# Editing a minibinder against a Chloroflexota SHS2 domain-containing protein

Target, an SHS2 domain-containing protein from Chloroflexota: MPELTVPFEEIPHTADWAIRAYGRTLPELFAHAALGMYSLLTDLETVPEAERREALVEAASPEGLLVAWLNELVYLTEREGLAFKRFEILELHLPDPEDPESIGRLRAAAYGGRPESVRKYIKAVTYHNVAIRQEDGLYVVELVFDV

Starting design, an 81-residue minibinder: GDDDDGGGDDKLKRIYAMFKSLFKLAEKTEDPSLAIAFYYNIKHYVKKKIADGIDDDDEVMKKFKELEEKAKPLYEKYKDQ

The binder meets the target with two helices. Helix 1 lays Met18, Leu22 and Leu25 over a largely nonpolar patch formed by target Leu35, Ser39 and Leu40, while binder Lys11 and Lys24 pair with target Asp16 and Glu45. Helix 2 spans helical target residues such as Glu28 and His32 and a strand surface carrying Arg20, Tyr22 and Leu138.

Every structure and every change in binding described here is computed, not measured. Each design is made from the baseline, meaning the best design so far, and compared with it. Edits always name binder residues.

Design 1. The edits are Ser21Phe, Asn41Tyr and Lys48Phe. Ser21 hydrogen-bonds to target Asp43, Asn41 hydrogen-bonds to the backbone of target Arg20 and touches target Tyr22, and Lys48 has no steady contact. The variant's predicted grip loosens greatly. It cannot be placed reliably on the target, perhaps because bulky rings displace polar contacts, and the starting design remains the baseline.

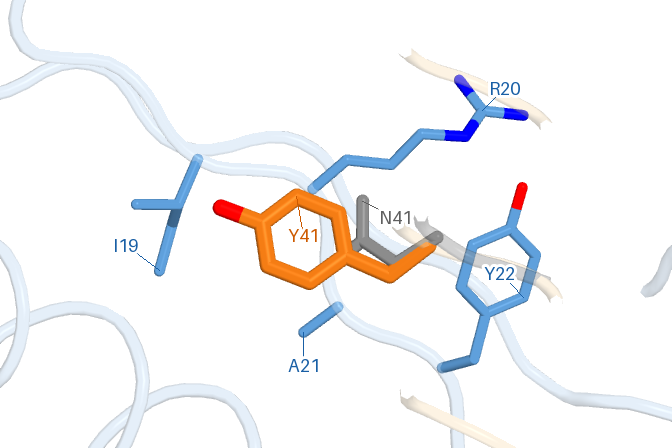
Asn41Tyr overlaid on the earlier pose, with the old side chain gray, the new one orange and target Ile19, Arg20, Ala21 and Tyr22 blue. These views use one predicted model apiece and draw its polar contacts as dashes; only those that persist from model to model count as bonds in the text.

Design 2. Asn41Leu and His44Ala replace the helix 2 residues that hydrogen-bond to target Arg20. The result is predicted to be a far looser binder than the baseline. No dependable pose emerges. Neither new side chain can hydrogen-bond, which may leave this part of the helix unanchored.

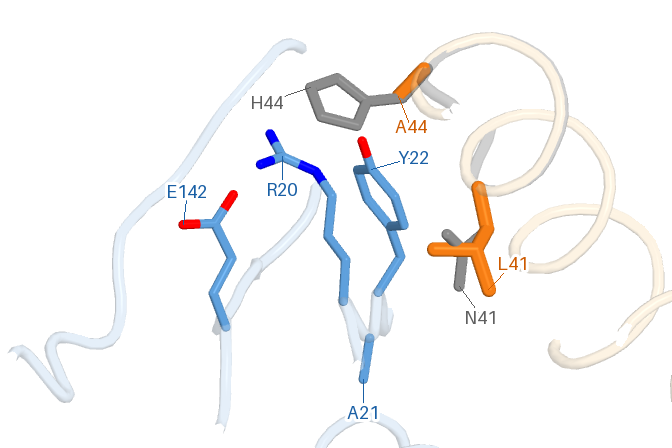
Asn41Leu and His44Ala overlaid on the earlier pose, near target Arg20, Tyr22 and Glu142.

Design 3. Leu25Val shortens a helix 1 side chain that rests on target Leu35. The variant is predicted to bind less strongly than the baseline. The binder shifts: Val25 meets target Leu44 instead, binder Leu34 gains target His32, and binder Lys11 loses its salt bridge to target Asp16. Leucine's reach probably helps keep the helix in register.

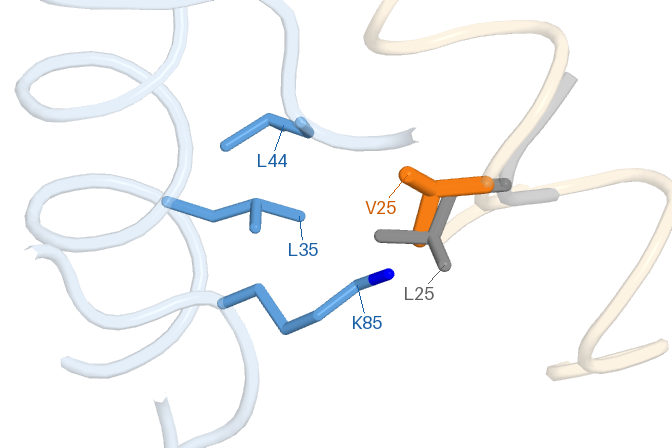
Leu25Val with target Leu35, Leu44 and Lys85.

Design 4. Lys11Tyr and Lys24Arg replace the lysines that form salt bridges with target Asp16 and Glu45, respectively. The variant is no different from the baseline in predicted binding, or nearly so, and is not kept. Arg24 preserves its bridge, while Tyr11 touches target Asp16 without one. The charge at position 11 may be dispensable, although the edits could offset each other.

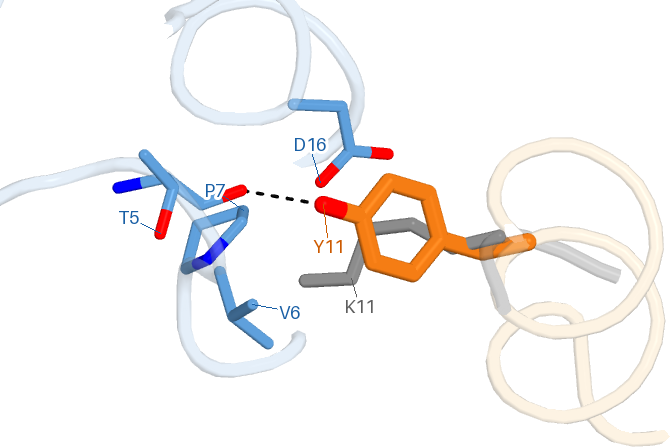
Lys11Tyr with target Thr5, Val6, Pro7 and Asp16.

Design 5. Tyr40Ala removes a helix 2 ring that lies against target Tyr22, Asp136 and Leu138. The modelled grip tightens, and this design becomes the baseline. Ala40 touches only target Tyr22. Lost contacts do not explain a gain, but a small side chain may let the helix settle more comfortably against the strands.

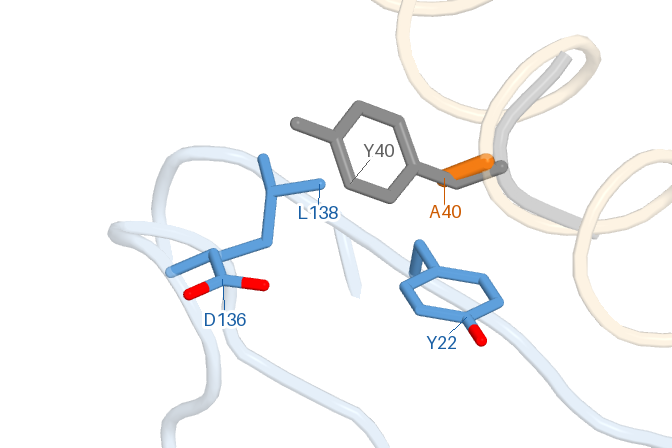
Tyr40Ala with target Tyr22, Asp136 and Leu138.

Design 6. Ile15Lys and Leu22Trp both fall in helix 1, where Ile15 has no steady partner and Leu22 sits against target Leu35 and Ser39. The resulting binder is computed to be far looser than the baseline. Its placement is uncertain. Tryptophan may be too large for the leucine's space, though its effect is not isolated.

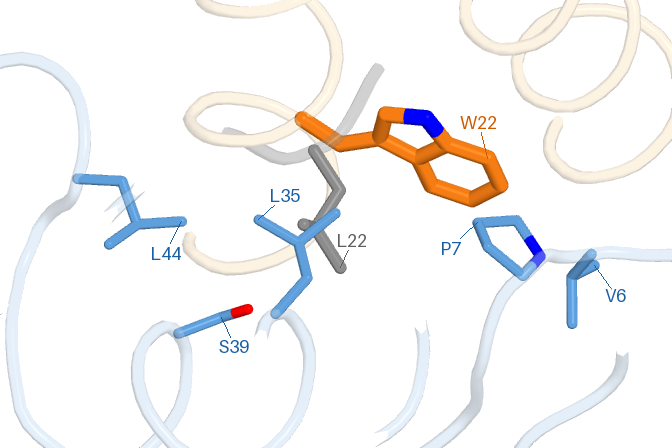
Leu22Trp with target Leu35, Ser39 and Leu44.

Design 7. The edits are Leu22Pro, Ser33Asp and Ile36Lys. Leu22 touches target Leu35 and Ser39, Ser33 touches target Glu28, and Ile36 touches target Arg24 and Leu138. The variant is expected to bind far less strongly than the baseline. No clear binding mode appears. Proline could disrupt helix 1, and each new charge could be repelled by a like charge on the target.

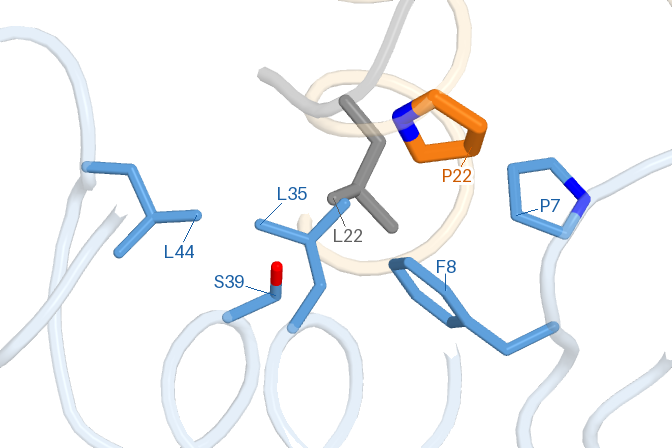
Leu22Pro with target Leu35, Ser39 and Leu44.

Design 8. Met18His, Leu25Glu and Ala40Arg are made together. Met18 covers target Ser39 and Leu40, Leu25 meets target Leu35, and Ala40 meets target Tyr22. This variant is a much weaker predicted binder than the baseline. It finds no reliable position, plausibly because polar or charged groups now occupy nonpolar contact points.

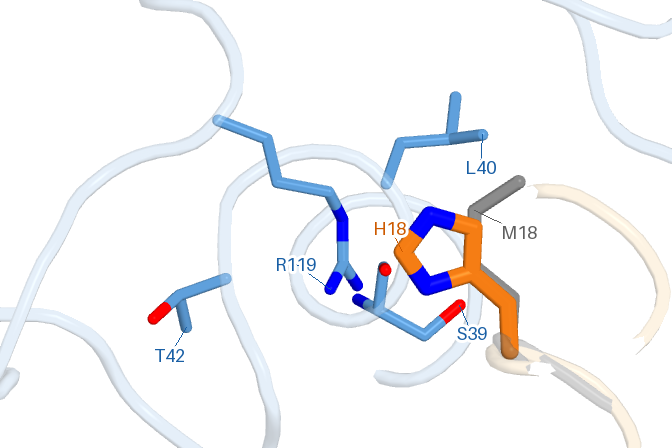
Met18His overlaid on the earlier pose, near target Ser39, Leu40 and Arg119.

Design 9. Leu22Tyr alone replaces the leucine lying against target Leu35 and Ser39. The predicted grip loosens sharply. The new tyrosine keeps target Leu35 but loses Ser39, and binder Leu34 picks up target His32. This single edit suggests that the spot suits a compact aliphatic side chain better than a long ring with a polar tip.

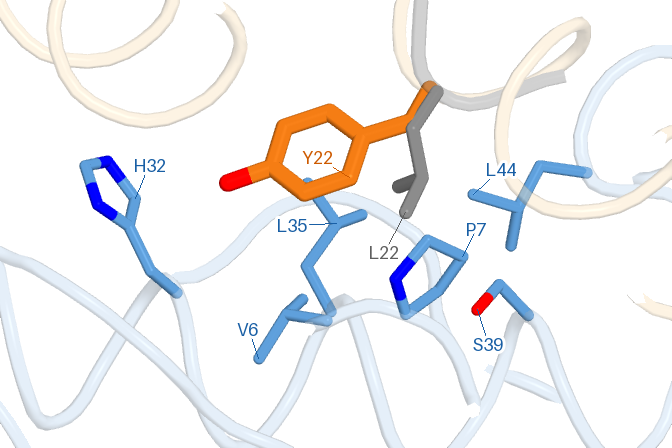
Leu22Tyr with target His32, Leu35, Ser39 and Leu44.

Design 10. The edits are Ile15Trp, Leu34Phe and Asn41Tyr. Ile15 makes no lasting contact, Leu34 touches target Leu35, and Asn41 engages target Tyr22 and the Arg20 backbone. The result is modelled as a looser binder than the baseline. Trp15, Phe34 and Tyr41 add packing against target Leu40, His32 and Arg20, respectively, and the backbone hydrogen bond survives. However, binder Leu22 loses target Leu35 and binder Ile36 loses target Arg24, so the added bulk may pry other contacts apart.

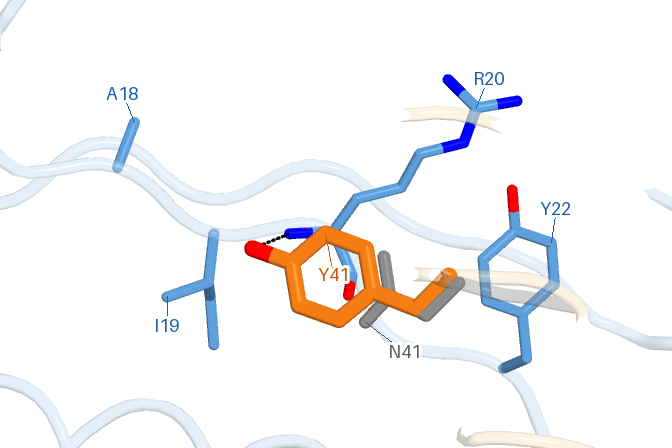
Asn41Tyr with target Ala18, Ile19, Arg20 and Tyr22.

Design 11. His44Asn changes a residue that both leans on and hydrogen-bonds to target Arg20. The variant is predicted to bind about as strongly as the baseline, which stays unchanged. Asn44 still touches that arginine but makes no hydrogen bond, suggesting that the bond contributes little.

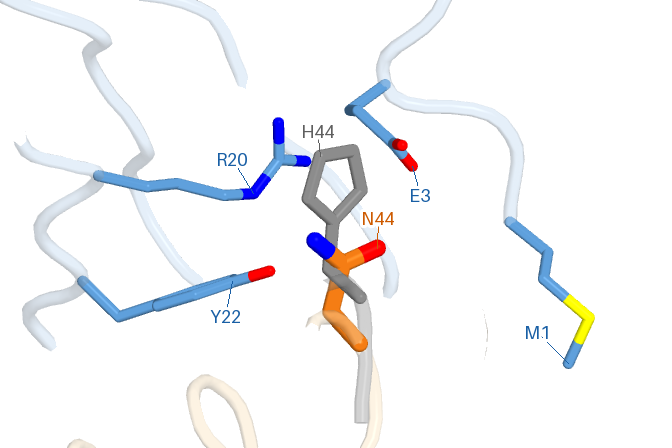
His44Asn with target Met1, Glu3, Arg20 and Tyr22.

Design 12. Leu22His and Ile36Val alter the helix 1 contact with target Leu35 and Ser39 and the helix 2 contact with target Arg24 and Leu138. The variant is computed to be a far weaker binder than the baseline. Its pose is unresolved. A polar ring at binder position 22 is a likely cause, given design 9, but the shorter valine may contribute.

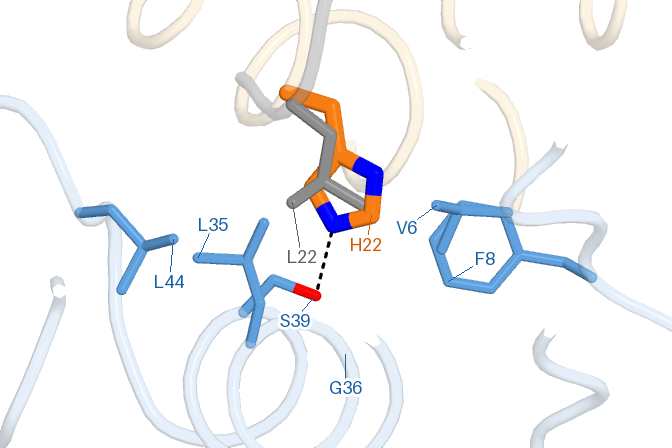
Leu22His with target Leu35, Gly36, Ser39 and Leu44.

Design 13. Leu22Glu is paired with Ala37Ser. Leu22 rests on target Leu35 and Ser39, and Ala37 on target Tyr22 and His32. The expected grip loosens greatly. The binder has no well-defined position, possibly because both edits put polar groups where shedding water is costly.

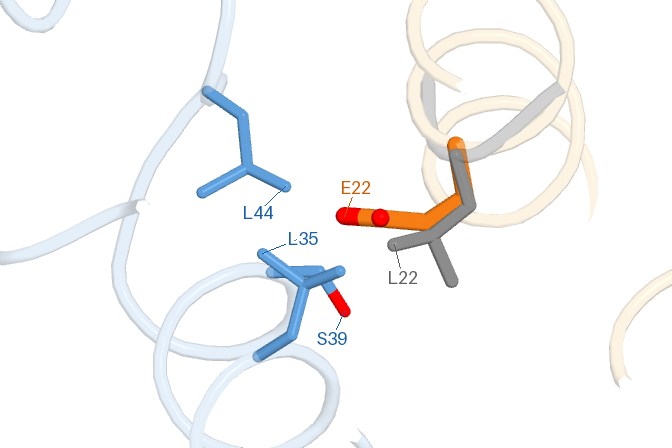
Leu22Glu overlaid on the earlier pose, near target Leu35, Ser39 and Leu44.

Design 14. The edits are Ser33Gly and Asn41Met. Ser33 touches target Glu28, while Asn41 touches target Tyr22 and hydrogen-bonds to the target Arg20 backbone. The result is a tighter predicted binder, and both edits join Tyr40Ala in the baseline. Gly33 only grazes target Arg24, Glu28 and His32, and Met41 lies against target Tyr22 without the hydrogen bond. Flexible, nonpolar methionine may suit that ring, but either edit could supply the gain.

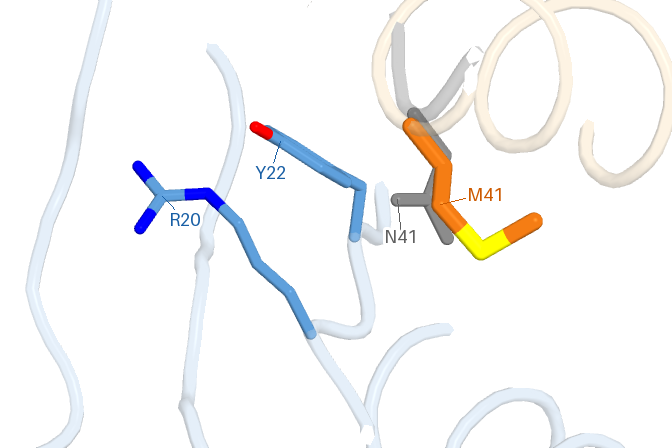
Asn41Met with target Arg20 and Tyr22.

Design 15. Met18Leu and Lys28Tyr change helix 1, where Met18 covers target Ser39 and Leu40 and Lys28 has no regular partner. The variant is modelled to bind far less strongly than the baseline. The binder moves, Leu18 meets target Leu4 instead, and Tyr28 finds no steady contact. Binder Lys11 and Arg14 lose target Asp16 and Trp17. Branched leucine may fit poorly where methionine lies, though the edits are not tested separately.

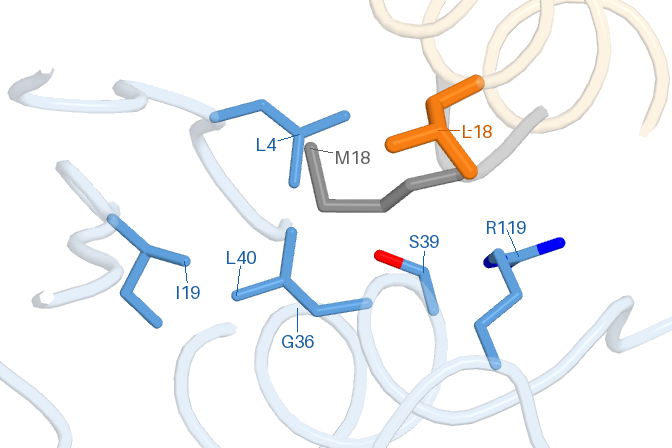
Met18Leu with target Leu4, Ile19, Ser39 and Leu40.

Design 16. Ile36Tyr, Ala40Ser and His44Asp run along helix 2, replacing residues that touch target Leu138, Tyr22 and Arg20, respectively. The variant is predicted to be a much weaker binder than the baseline. No trustworthy pose results. Aspartate could in principle pair with target Arg20, but bulk at binder position 36 or polarity at 40 may outweigh any benefit.

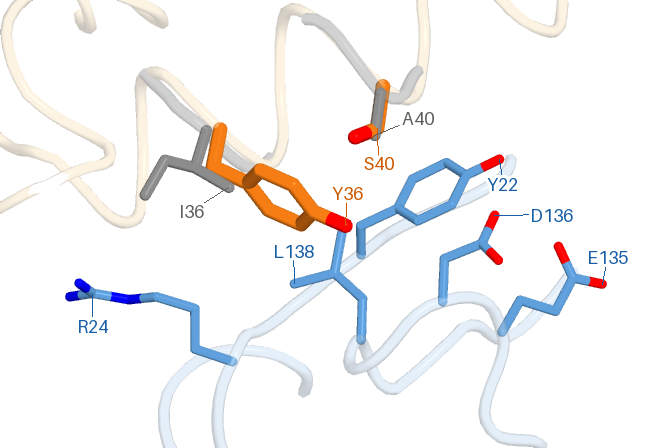
Ile36Tyr and Ala40Ser overlaid on the earlier pose, near target Tyr22, Arg24 and Leu138.

Design 17. Ala37Lys replaces the methyl group that meets target Tyr22 and His32. The computed grip loosens drastically. The binder cannot be located with confidence, probably because a long, charged side chain has no room against these rings.

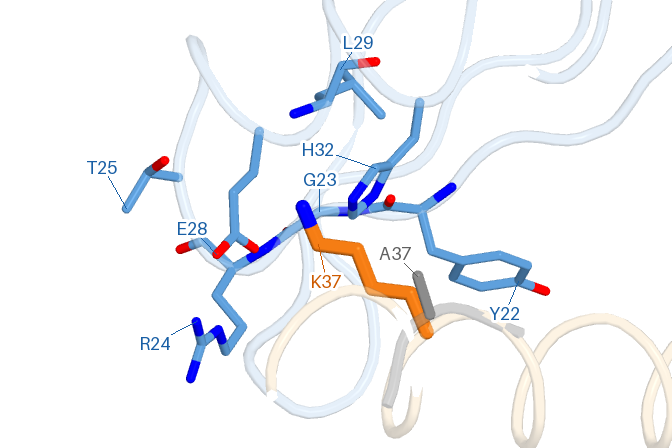
Ala37Lys overlaid on the earlier pose, near target Tyr22, Glu28 and His32.

Design 18. Gly8Leu, Ile15Arg and Lys48Gln all replace residues without steady target contacts. The resulting binder is predicted to be tighter than the baseline, and all three edits are kept. Arg15 hydrogen-bonds to the backbone of target Asp16 and Ala18, and binder Met18 gains target Ile19 and Gly36. Leu8 and Gln48 make no lasting contact, so arginine reaching the target backbone is the likeliest explanation, although no design isolates it.

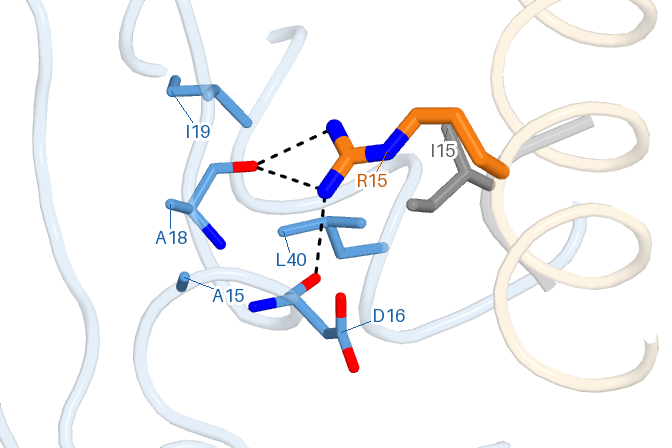
Ile15Arg with target Ala15, Asp16, Ala18, Ile19 and Leu40.

Design 18 is the best overall, with a confidently modelled interface and far better predicted binding than the start. It carries Gly8Leu, Ile15Arg, Ser33Gly, Tyr40Ala, Asn41Met and Lys48Gln.

Final design: GDDDDGGLDDKLKRRYAMFKSLFKLAEKTEDPGLAIAFYAMIKHYVKQKIADGIDDDDEVMKKFKELEEKAKPLYEKYKDQ

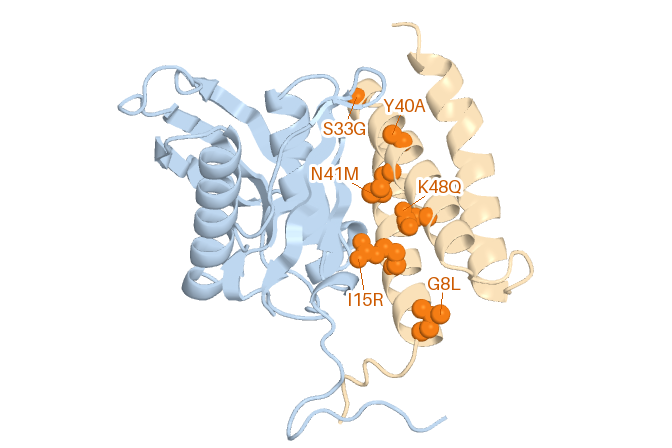
The final complex, with the target pale blue, the binder pale orange and side chains that differ from the start as orange spheres.

On binder helix 1, the predictions favor Met18, Leu22 and Leu25 as a nonpolar strip over target Leu35, Ser39 and Leu40. Single edits support both leucines, while the evidence for methionine is less direct. Beside this strip, the favored design has Arg15 hydrogen-bonding to the target backbone, and either lysine or arginine at binder position 24 can pair with target Glu45.

On helix 2, the predictions favor small side chains facing target Tyr22, with alanine at binder positions 37 and 40. Around them, binder Leu34, Ile36 and Met41 provide nonpolar contacts, the methionine being supported only together with Gly33. Hydrogen bonds to target Arg20 appear optional, and binder position 44 accepts histidine or asparagine.

The predictions argue against rings, charge or proline at binder position 22, valine at 25 and a long charged residue at 37. They also disfavor combinations that make the nonpolar contacts polar or crowd the interface with aromatic rings, since on this target more contact does not reliably mean better predicted binding.